Client: My target is a Nocardia protein containing a resolvase/invertase-type recombinase catalytic domain, and my binder is a nanobody.

Target sequence: MTRPYMAPRPLGSSLPKAVGYLRLELSGSAWEREELALLELAGQHRYDLVKTLRIGPQVWEPVSRLLIVVRRMGAEAVVTPTLDHVGAPEEVQRVCHLIVGSPGLILPRLNSFGGGR

Starting nanobody: QVQLQESGGGLVQAGGSLRLSCAASGGTFSLEIMGWFRQAPGKEREFVAASTRSSGSTYYADSVRGRFTISRDNAKNTVYLEMNSLKPEDTAVYYCAASDVVTFPVGAEEDYDFWGQGTQVTVSS

Modelled complex:
């Protein structure tokens, strides 16, 4: 019934944090496999996947909610299966990196340090 | 910092009723889901019930469906658990739990970011 989250992490806690993000209406029956794939994806990019959000279609403004979690956790990246889950990737990129499993993409944080020239 | 404070626990006879309350404070702008877990001695913590802020949807563990009712006052950021027809197997520490985001399945404790300290419910036969 309850799935244990993030049981073992052999790497130390010094890795930057990531949050996983799934829209269940897109994942369908594959959501468990996709969640495991996000754990692997974060590890491949040397992130500590600290939480995965599995969002139902009834959740209002899901990306805004995701970004609340990202900021609260101090995460530097979001990992997601495809761009379709996030919609407008720029909303995520204004806050952190966006790592996409298929096609394998890293969309970097926009204006990370904001220094004007 | 979100803080959850439970109240309403105590000792009650089998067949009796209790009402638990959990008030959220400290940065509670949008706690989208609030609910209850319980842990009996020597057992794993298990889901009891939860309610969502925006839709008012309610979710119950099978073991309490029909006997427990969850309700929520969004203005006070408070969730209530009305427990009726209590049985000795309902004896446990009841924990309030919350998150900014509903994630599924609802009963997965790892998806709740904020936790209360727990309140003891003891049902004597």
């Amino acid at each position: 019934m309850t799935r244990p989250y993030m049981a073992p992490r052999p790497l130390g806690s010094s890795l930057p944090k990531a949050v996983g993000y799934l829209r269940l209406e897109l994942s369908g029956s594959a959501w468990e496999r996709e969640e495991l794939a996000l754990l692997e994806l974060a590890g491949q990019h040397r992130y500590d996947l600290v939480k995965t959000l599995r969002i139902g279609p009834q959740v209002w403004e899901p990306v805004s909610r995701l970004l609340i979690v990202v900021r609260r956790m101090g995460a530097e990246a979001v990992v997601t299966p495809t761009l379709d889950h996030v919609g407008a990737p720029e909303e995520v990129q204004r806050v952190c990196h966006l790592i996409v499993g298929s096609p394998g993409l890293i969309l970097p944080r926009l204006n990370s340090f904001g220094g004007g020239r | 910092q979100v803080q959850l404070q439970e109240s309403g626990g105590g000792l009650v006879q089998a067949g009796g009723s209790l009402r638990l309350s959990c008030a959220a404070s400290g940065g509670t702008f949008s706690l989208e889901i609030m609910g209850w877990f319980r842990q009996a001695p020597g057992k794993e913590r298990e889901f009891v019930a939860a309610s969502t802020r925006s839709s008012g949807s309610t979710y119950y563990a099978d073991s309490v469906r029909g006997r427990f009712t969850i309700s929520r006052d969004n203005a006070k950021n408070t969730v209530y658990l009305e427990m009726n027809s209590l049985k000795p197997e309902d004896t446990a520490v009841y924990y309030c739990a919350a998150s900014d985001v509903v994630t599924f399945p609802v009963g997965a404790e790892e998806d709740y970011d904020f936790w209360g300290q727990g309140t003891q419910v003891t049902v004597s036969s």

Where do they meet?

Consultant: The structures and binding effects I describe are all computed predictions, not experimental measurements. Numbering runs sequentially along each chain, without an antibody scheme. The site centres on a target strand, Lys51 to Ile55, and a helix carrying Arg65, Ile68 and Arg72. The nanobody's CDR3 loop makes most of the contacts, with help from CDR1 and CDR2. I compare each mutant with the best design so far, the reference.

Client: Could E110R give the binder a tighter hold on the target?

Consultant: Yes, a tighter hold is predicted. In CDR3, Glu110 only grazes the target's Lys51, whereas Arg110 forms a salt bridge with target Glu35. That pairing probably outweighs the like charge of target Arg54 nearby. The pose also shifts, and the binder's Val101 trades target Ile55 and Arg65 for Val69. This mutant becomes the reference.

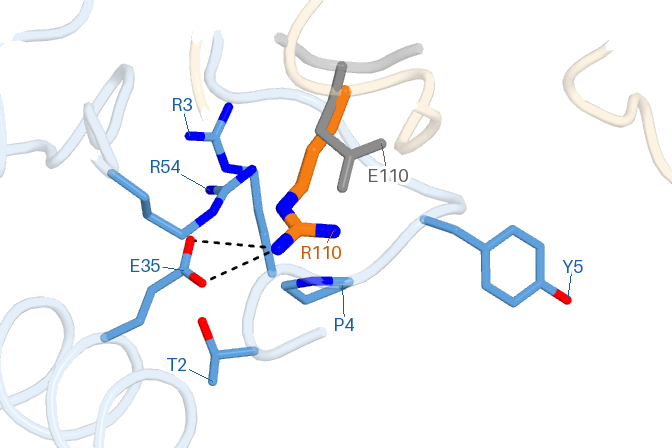
E110R, with the old side chain gray, the new one orange, and target residues, including Glu35 and Arg54, blue. These views use one predicted model apiece and draw its polar contacts as dashes; the description keeps to bonds found in a majority of the models.

Client: If you tried F29W, what would you anticipate for binding?

Consultant: A predicted decline, so Phe29 stays. This CDR1 residue rests against Arg72 on the target helix. With tryptophan, the binder has no reliable placement, so I can only suggest that the larger ring fits poorly there.

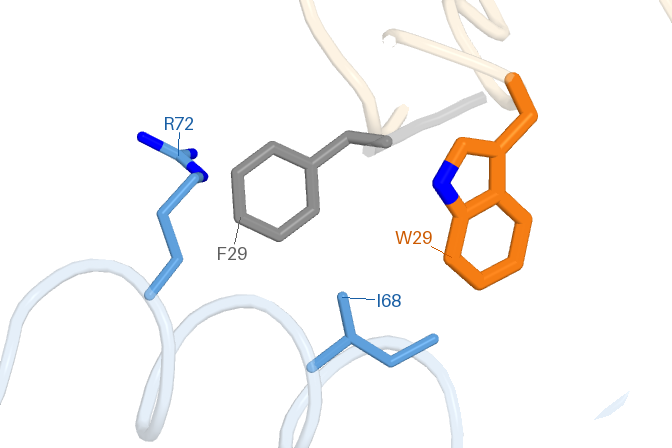
F29W overlaid on the reference pose, with target Ile68 and Arg72.

Client: Should I prioritize D111N when choosing which binders to make?

Consultant: No, deprioritize it; predicted binding falls sharply. Asp111 in CDR3 makes a salt bridge with target Arg54 and a backbone hydrogen bond to target Lys51. The mutant's pose is uncertain. Asparagine is about the same size but neutral, which points to the lost charge as the cause.

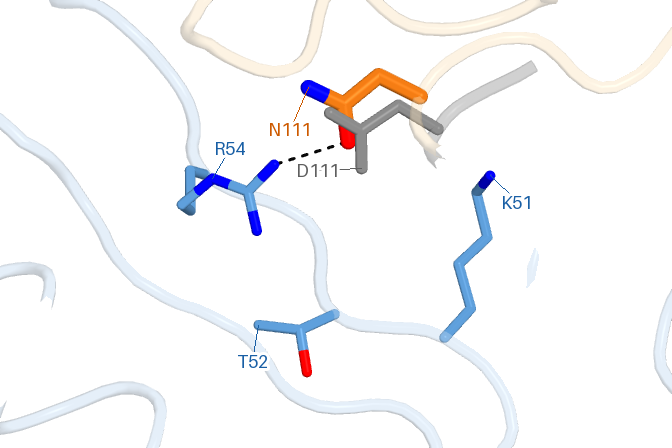
D111N beside target Lys51, Thr52 and Arg54.

Client: Does D100E/T103S cost us anything in binding?

Consultant: No, it brings a large predicted gain, and both CDR3 changes enter the reference. Glu100, like the aspartate, lies against target Arg72 and forms a salt bridge with it. Ser103, like the threonine, touches target Arg54 and hydrogen-bonds to its backbone. Elsewhere, the binder's Val101 regains target Arg65, and its Asp113 adds packing against target Lys51. A longer acid and a smaller hydroxyl residue may let the loop settle better, but I cannot credit either change alone.

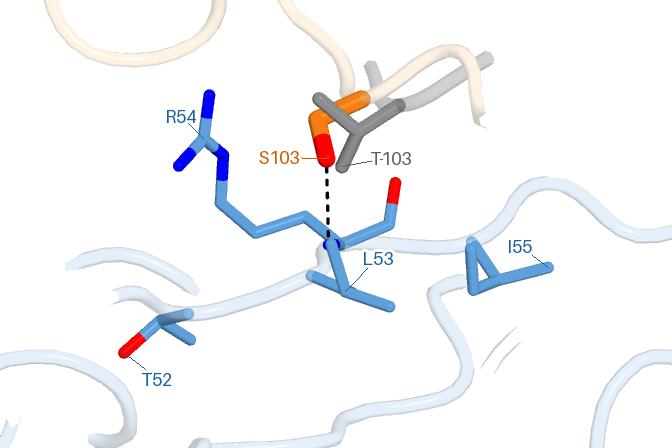
T103S with the target strand from Thr52 to Ile55.

Client: Could D113I tighten the hold?

Consultant: No, a much looser hold is expected. Asp113 in CDR3 nestles against the target's Lys51 and Arg72, forming salt bridges to both strand and helix. Isoleucine cannot pair with either charge, which may be why no dependable pose emerges. Asp113 stays.

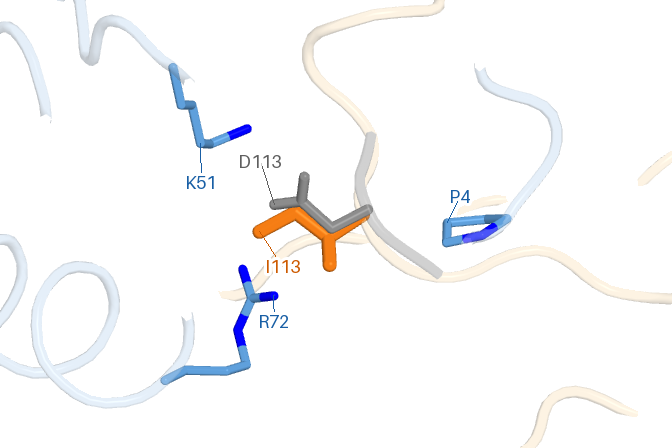
D113I overlaid on the reference pose, with target Pro4, Lys51 and Arg72.

Client: What would you anticipate from S99A?

Consultant: An improvement in predicted binding, so Ala99 is carried forward. Ser99 in CDR3 just brushes target Lys51, and alanine has no consistent target contact. The neighbouring Glu100, however, gains packing against target Val69. The benefit may be indirect, through loop shape, since position 99's own contacts don't explain it.

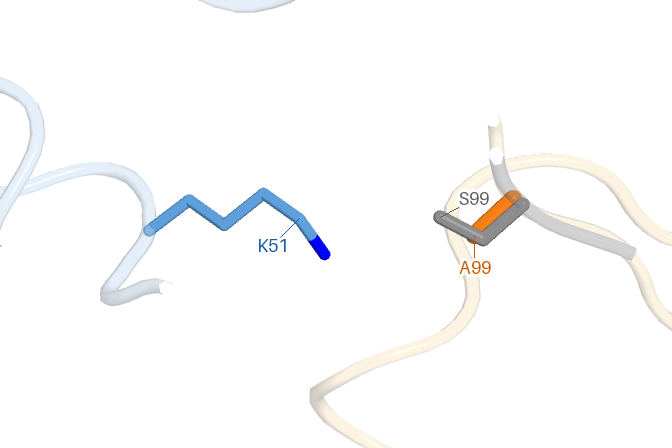
S99A with target Lys51.

Client: Is V101M one to prioritize?

Consultant: No, modelled binding falls steeply. Val101 in CDR3 sits against target Leu53 and Arg65. Methionine keeps both and also reaches target Ile55 and Pro62, but the binder's Glu100 loses target Val69. Perhaps the longer side chain pushes the loop out of position, despite touching more of the target. Valine stays.

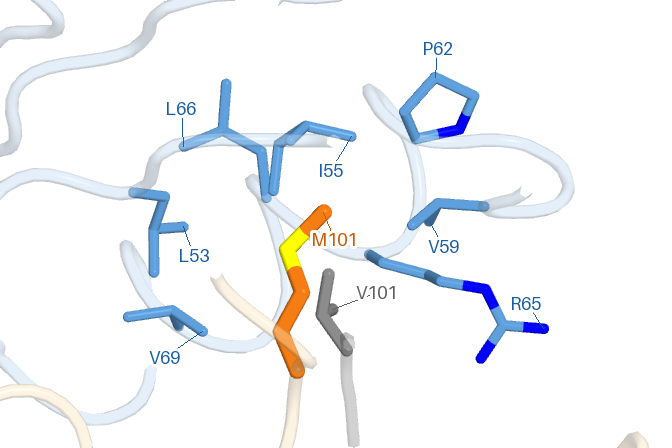
V101M among target residues including Leu53, Ile55, Pro62 and Arg65.

Client: Does F29Y/P105G cost us any binding?

Consultant: Yes, a large loss is predicted, and neither change is kept. Phe29 in CDR1 leans on target Ile68 and Arg72, while Pro105 in CDR3 meets target Trp31. The mutant cannot be placed with confidence. Tyrosine adds a polar hydroxyl, and glycine removes a ring and loosens the backbone; either or both could be responsible.

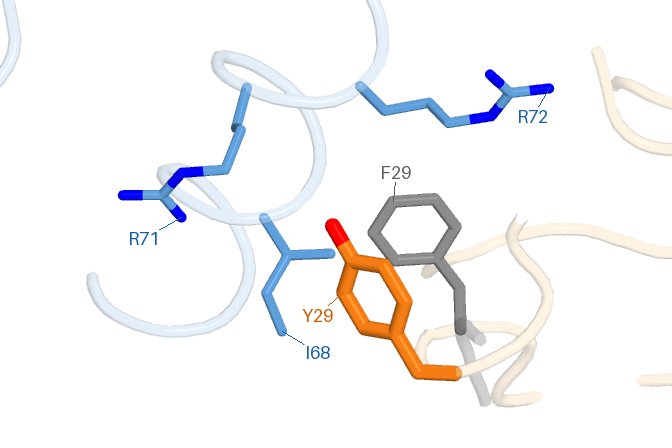
F29Y beside target Ile68, Arg71 and Arg72.

Client: Could F104Y give a tighter hold?

Consultant: No, the predicted hold stays similar. Phe104 in CDR3 contacts target Leu24 and Gly56, while its backbone hydrogen-bonds to target Arg54, including that residue's backbone. Tyrosine preserves those bonds and the Gly56 contact, exchanging Leu24 for packing and a hydrogen bond with target Gln58. The trade seems even, and the reference keeps phenylalanine.

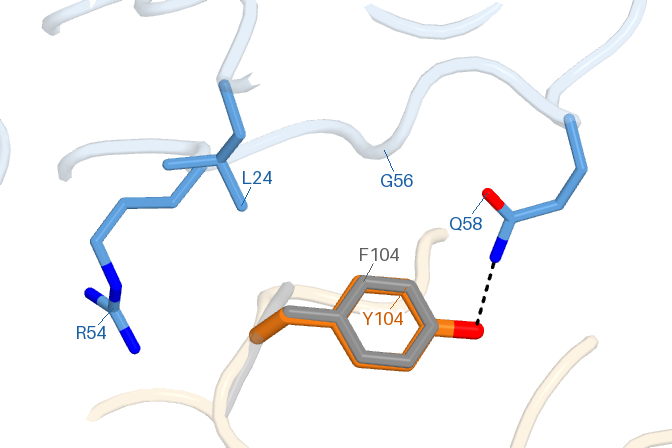
F104Y with target Leu24, Arg54, Gly56 and Gln58.

Client: If you tried V102F, what would you expect?

Consultant: A large decline in computed binding. Val102 in CDR3 only skims target Arg54, Ile55 and Val59. Phenylalanine packs against Val59, but the binder's Glu100 loses its contact with target Val69. Making room for the ring may disturb the rest of the loop, so valine remains.

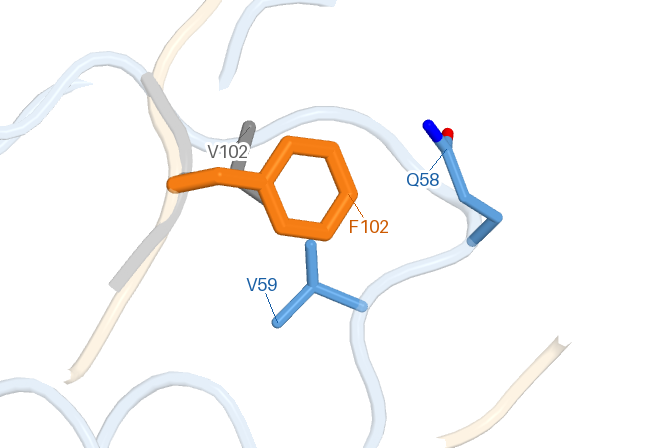
V102F beside target Gln58 and Val59.

Client: Should I prioritize V102I?

Consultant: There is no particular reason to; predicted binding is essentially unchanged. Isoleucine makes the same glancing contacts with target Arg54, Ile55 and Val59. The position appears to tolerate one extra carbon much better than an aromatic ring. The reference stands.

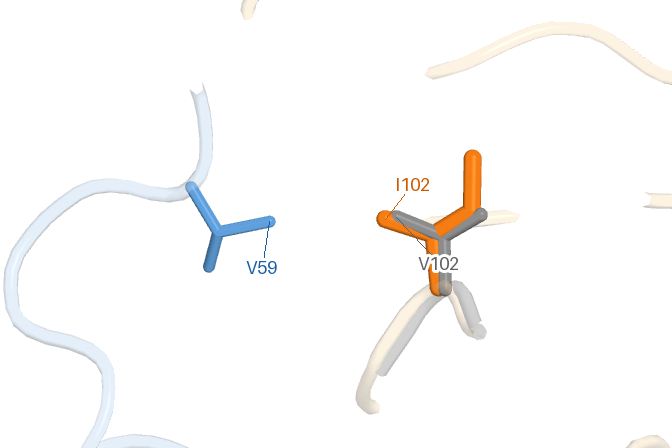
V102I beside target Val59.

Client: Does S103I cost us anything?

Consultant: Yes, a great deal of predicted binding. The binder's Ser103 hydrogen-bonds to the backbone of target Arg54. Isoleucine lies against target Leu53 and Arg54 but has no hydroxyl for that bond, and the binder's Glu100 loses target Val69. Both serine and threonine make the bond, suggesting that hydrophobic bulk is a poor substitute for it. Serine stays.

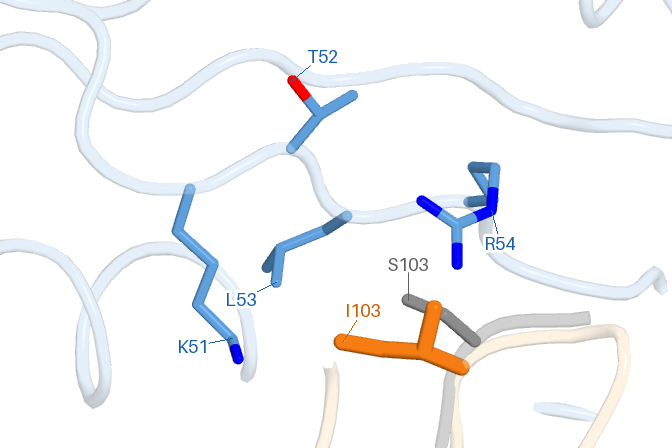
S103I with the target strand from Lys51 to Arg54.

Client: Could D111E strengthen the hold?

Consultant: No, the modelled hold is looser, so it is not kept. The binder's Glu111 retains the salt bridge with target Arg54 but loses the backbone hydrogen bond to target Lys51, which binder Arg110 now makes. Binder Ser103 shifts its packing from target Arg54 to Leu53, and binder Val101 loses Leu53. The extra length seems to reseat the loop less favorably.

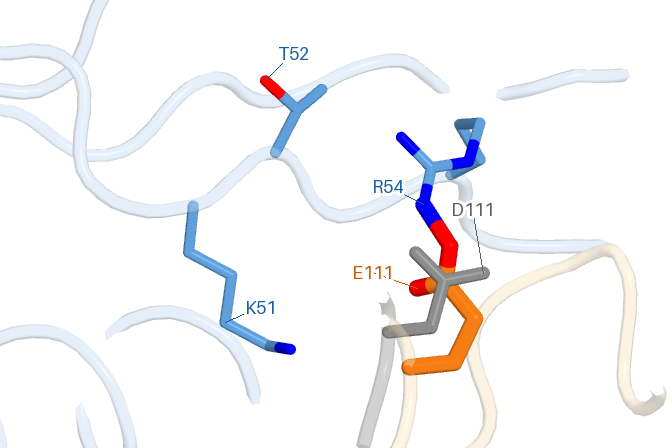
D111E beside target Lys51, Thr52 and Arg54.

Client: What outcome would you anticipate for D111Q/D113G?

Consultant: A steep predicted decline, leaving the reference as it is. These changes remove the CDR3 acids that pair with target Arg54, Lys51 and Arg72, and no trustworthy pose remains. That fits the earlier neutral replacements at both positions, though I cannot divide the blame here.

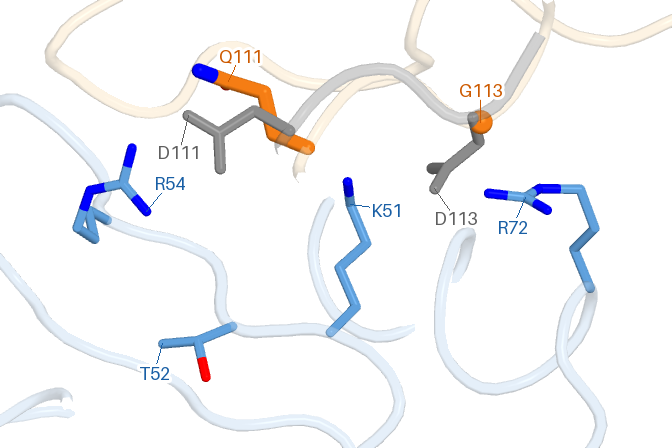
D111Q/D113G overlaid on the reference pose, with target Lys51, Thr52, Arg54 and Arg72.

Client: Should D111K be a priority?

Consultant: No, deprioritize it; expected binding drops greatly. The binder's Asp111 pairs with target Arg54, and lysine would put a positive charge near both that residue and target Lys51. The mutant's placement is unresolved, so repulsion is an inference, but aspartate outperforms the neutral, longer and positive alternatives alike.

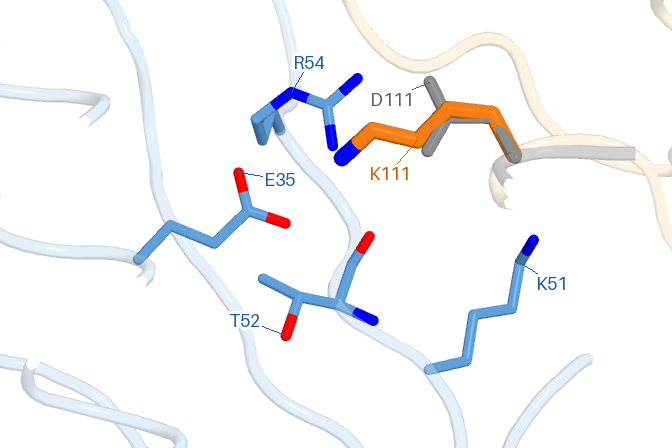
D111K overlaid on the reference pose, with target Glu35, Lys51, Thr52 and Arg54.

Client: Does P105L cost us binding?

Consultant: Yes, the predicted loss is large, so proline stays. The binder's Pro105 rests on target Trp31, and with leucine no convincing arrangement emerges. Since leucine is also hydrophobic, proline's compact ring or its restraint on the backbone probably matters.

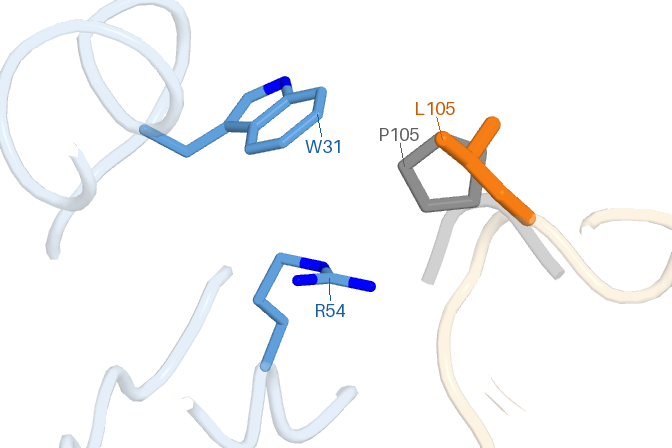
P105L with target Trp31 and Arg54.

Client: Could F104H give a tighter hold?

Consultant: No, the computed hold is about the same, and the binder keeps Phe104. Histidine loses the contact with target Gly56 but retains target Leu24 and the backbone hydrogen bonds to target Arg54. All three rings tried here preserve those bonds, which may matter more than the ring's identity.

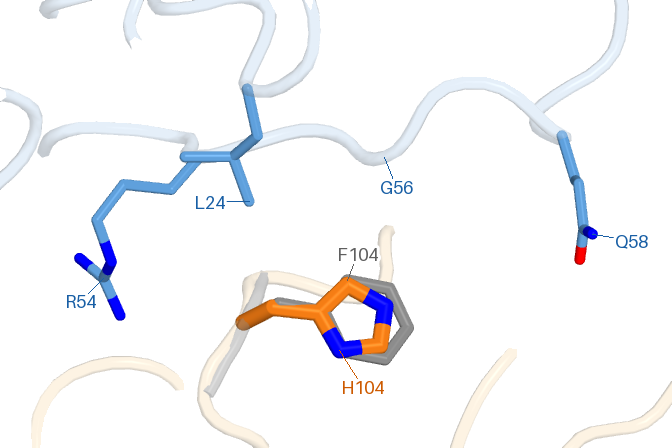
F104H with target Leu24, Arg54, Gly56 and Gln58.

Client: Which design comes out best overall?

Consultant: The one carrying S99A/D100E/T103S/E110R. It is predicted to bind far better than the starting nanobody, with a confidently modelled interface.

Final sequence: QVQLQESGGGLVQAGGSLRLSCAASGGTFSLEIMGWFRQAPGKEREFVAASTRSSGSTYYADSVRGRFTISRDNAKNTVYLEMNSLKPEDTAVYYCAAAEVVSFPVGAERDYDFWGQGTQVTVSS

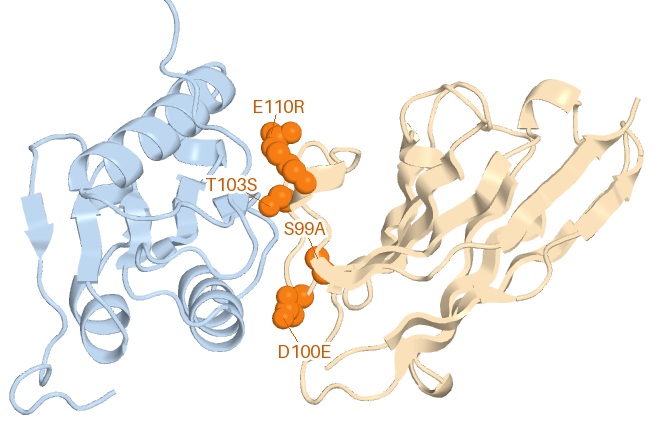
The whole final complex, with the target pale blue, the binder pale orange, and side chains that differ from the start as orange spheres.

Client: So what does this target want from a binder?

Consultant: The predictions favor CDR3 acids facing the target's basic residues: Glu100 against Arg72, Asp111 against Arg54, and Asp113 between Lys51 and Arg72. Length appears to count too, since aspartate beats glutamate at 111. At binder position 110 they favor arginine, which reaches the target's acidic Glu35.

Along the target strand, they favor a small hydroxyl side chain at binder position 103 and backbone hydrogen bonding from 104, where phenylalanine, tyrosine and histidine fare similarly. The binder's Phe29 and Phe114 lie against the target helix, its Val101 against target Leu53 and Arg65, and its Pro105 against target Trp31. Alanine suits binder position 99, and valine or isoleucine suits 102.

They argue against removing the binder's charges at 111 or 113, replacing Pro105, or introducing the bulk of Trp29, Met101, Phe102 or Ile103. Added local packing can come with weaker predicted binding, so judge each change by what happens across the whole loop.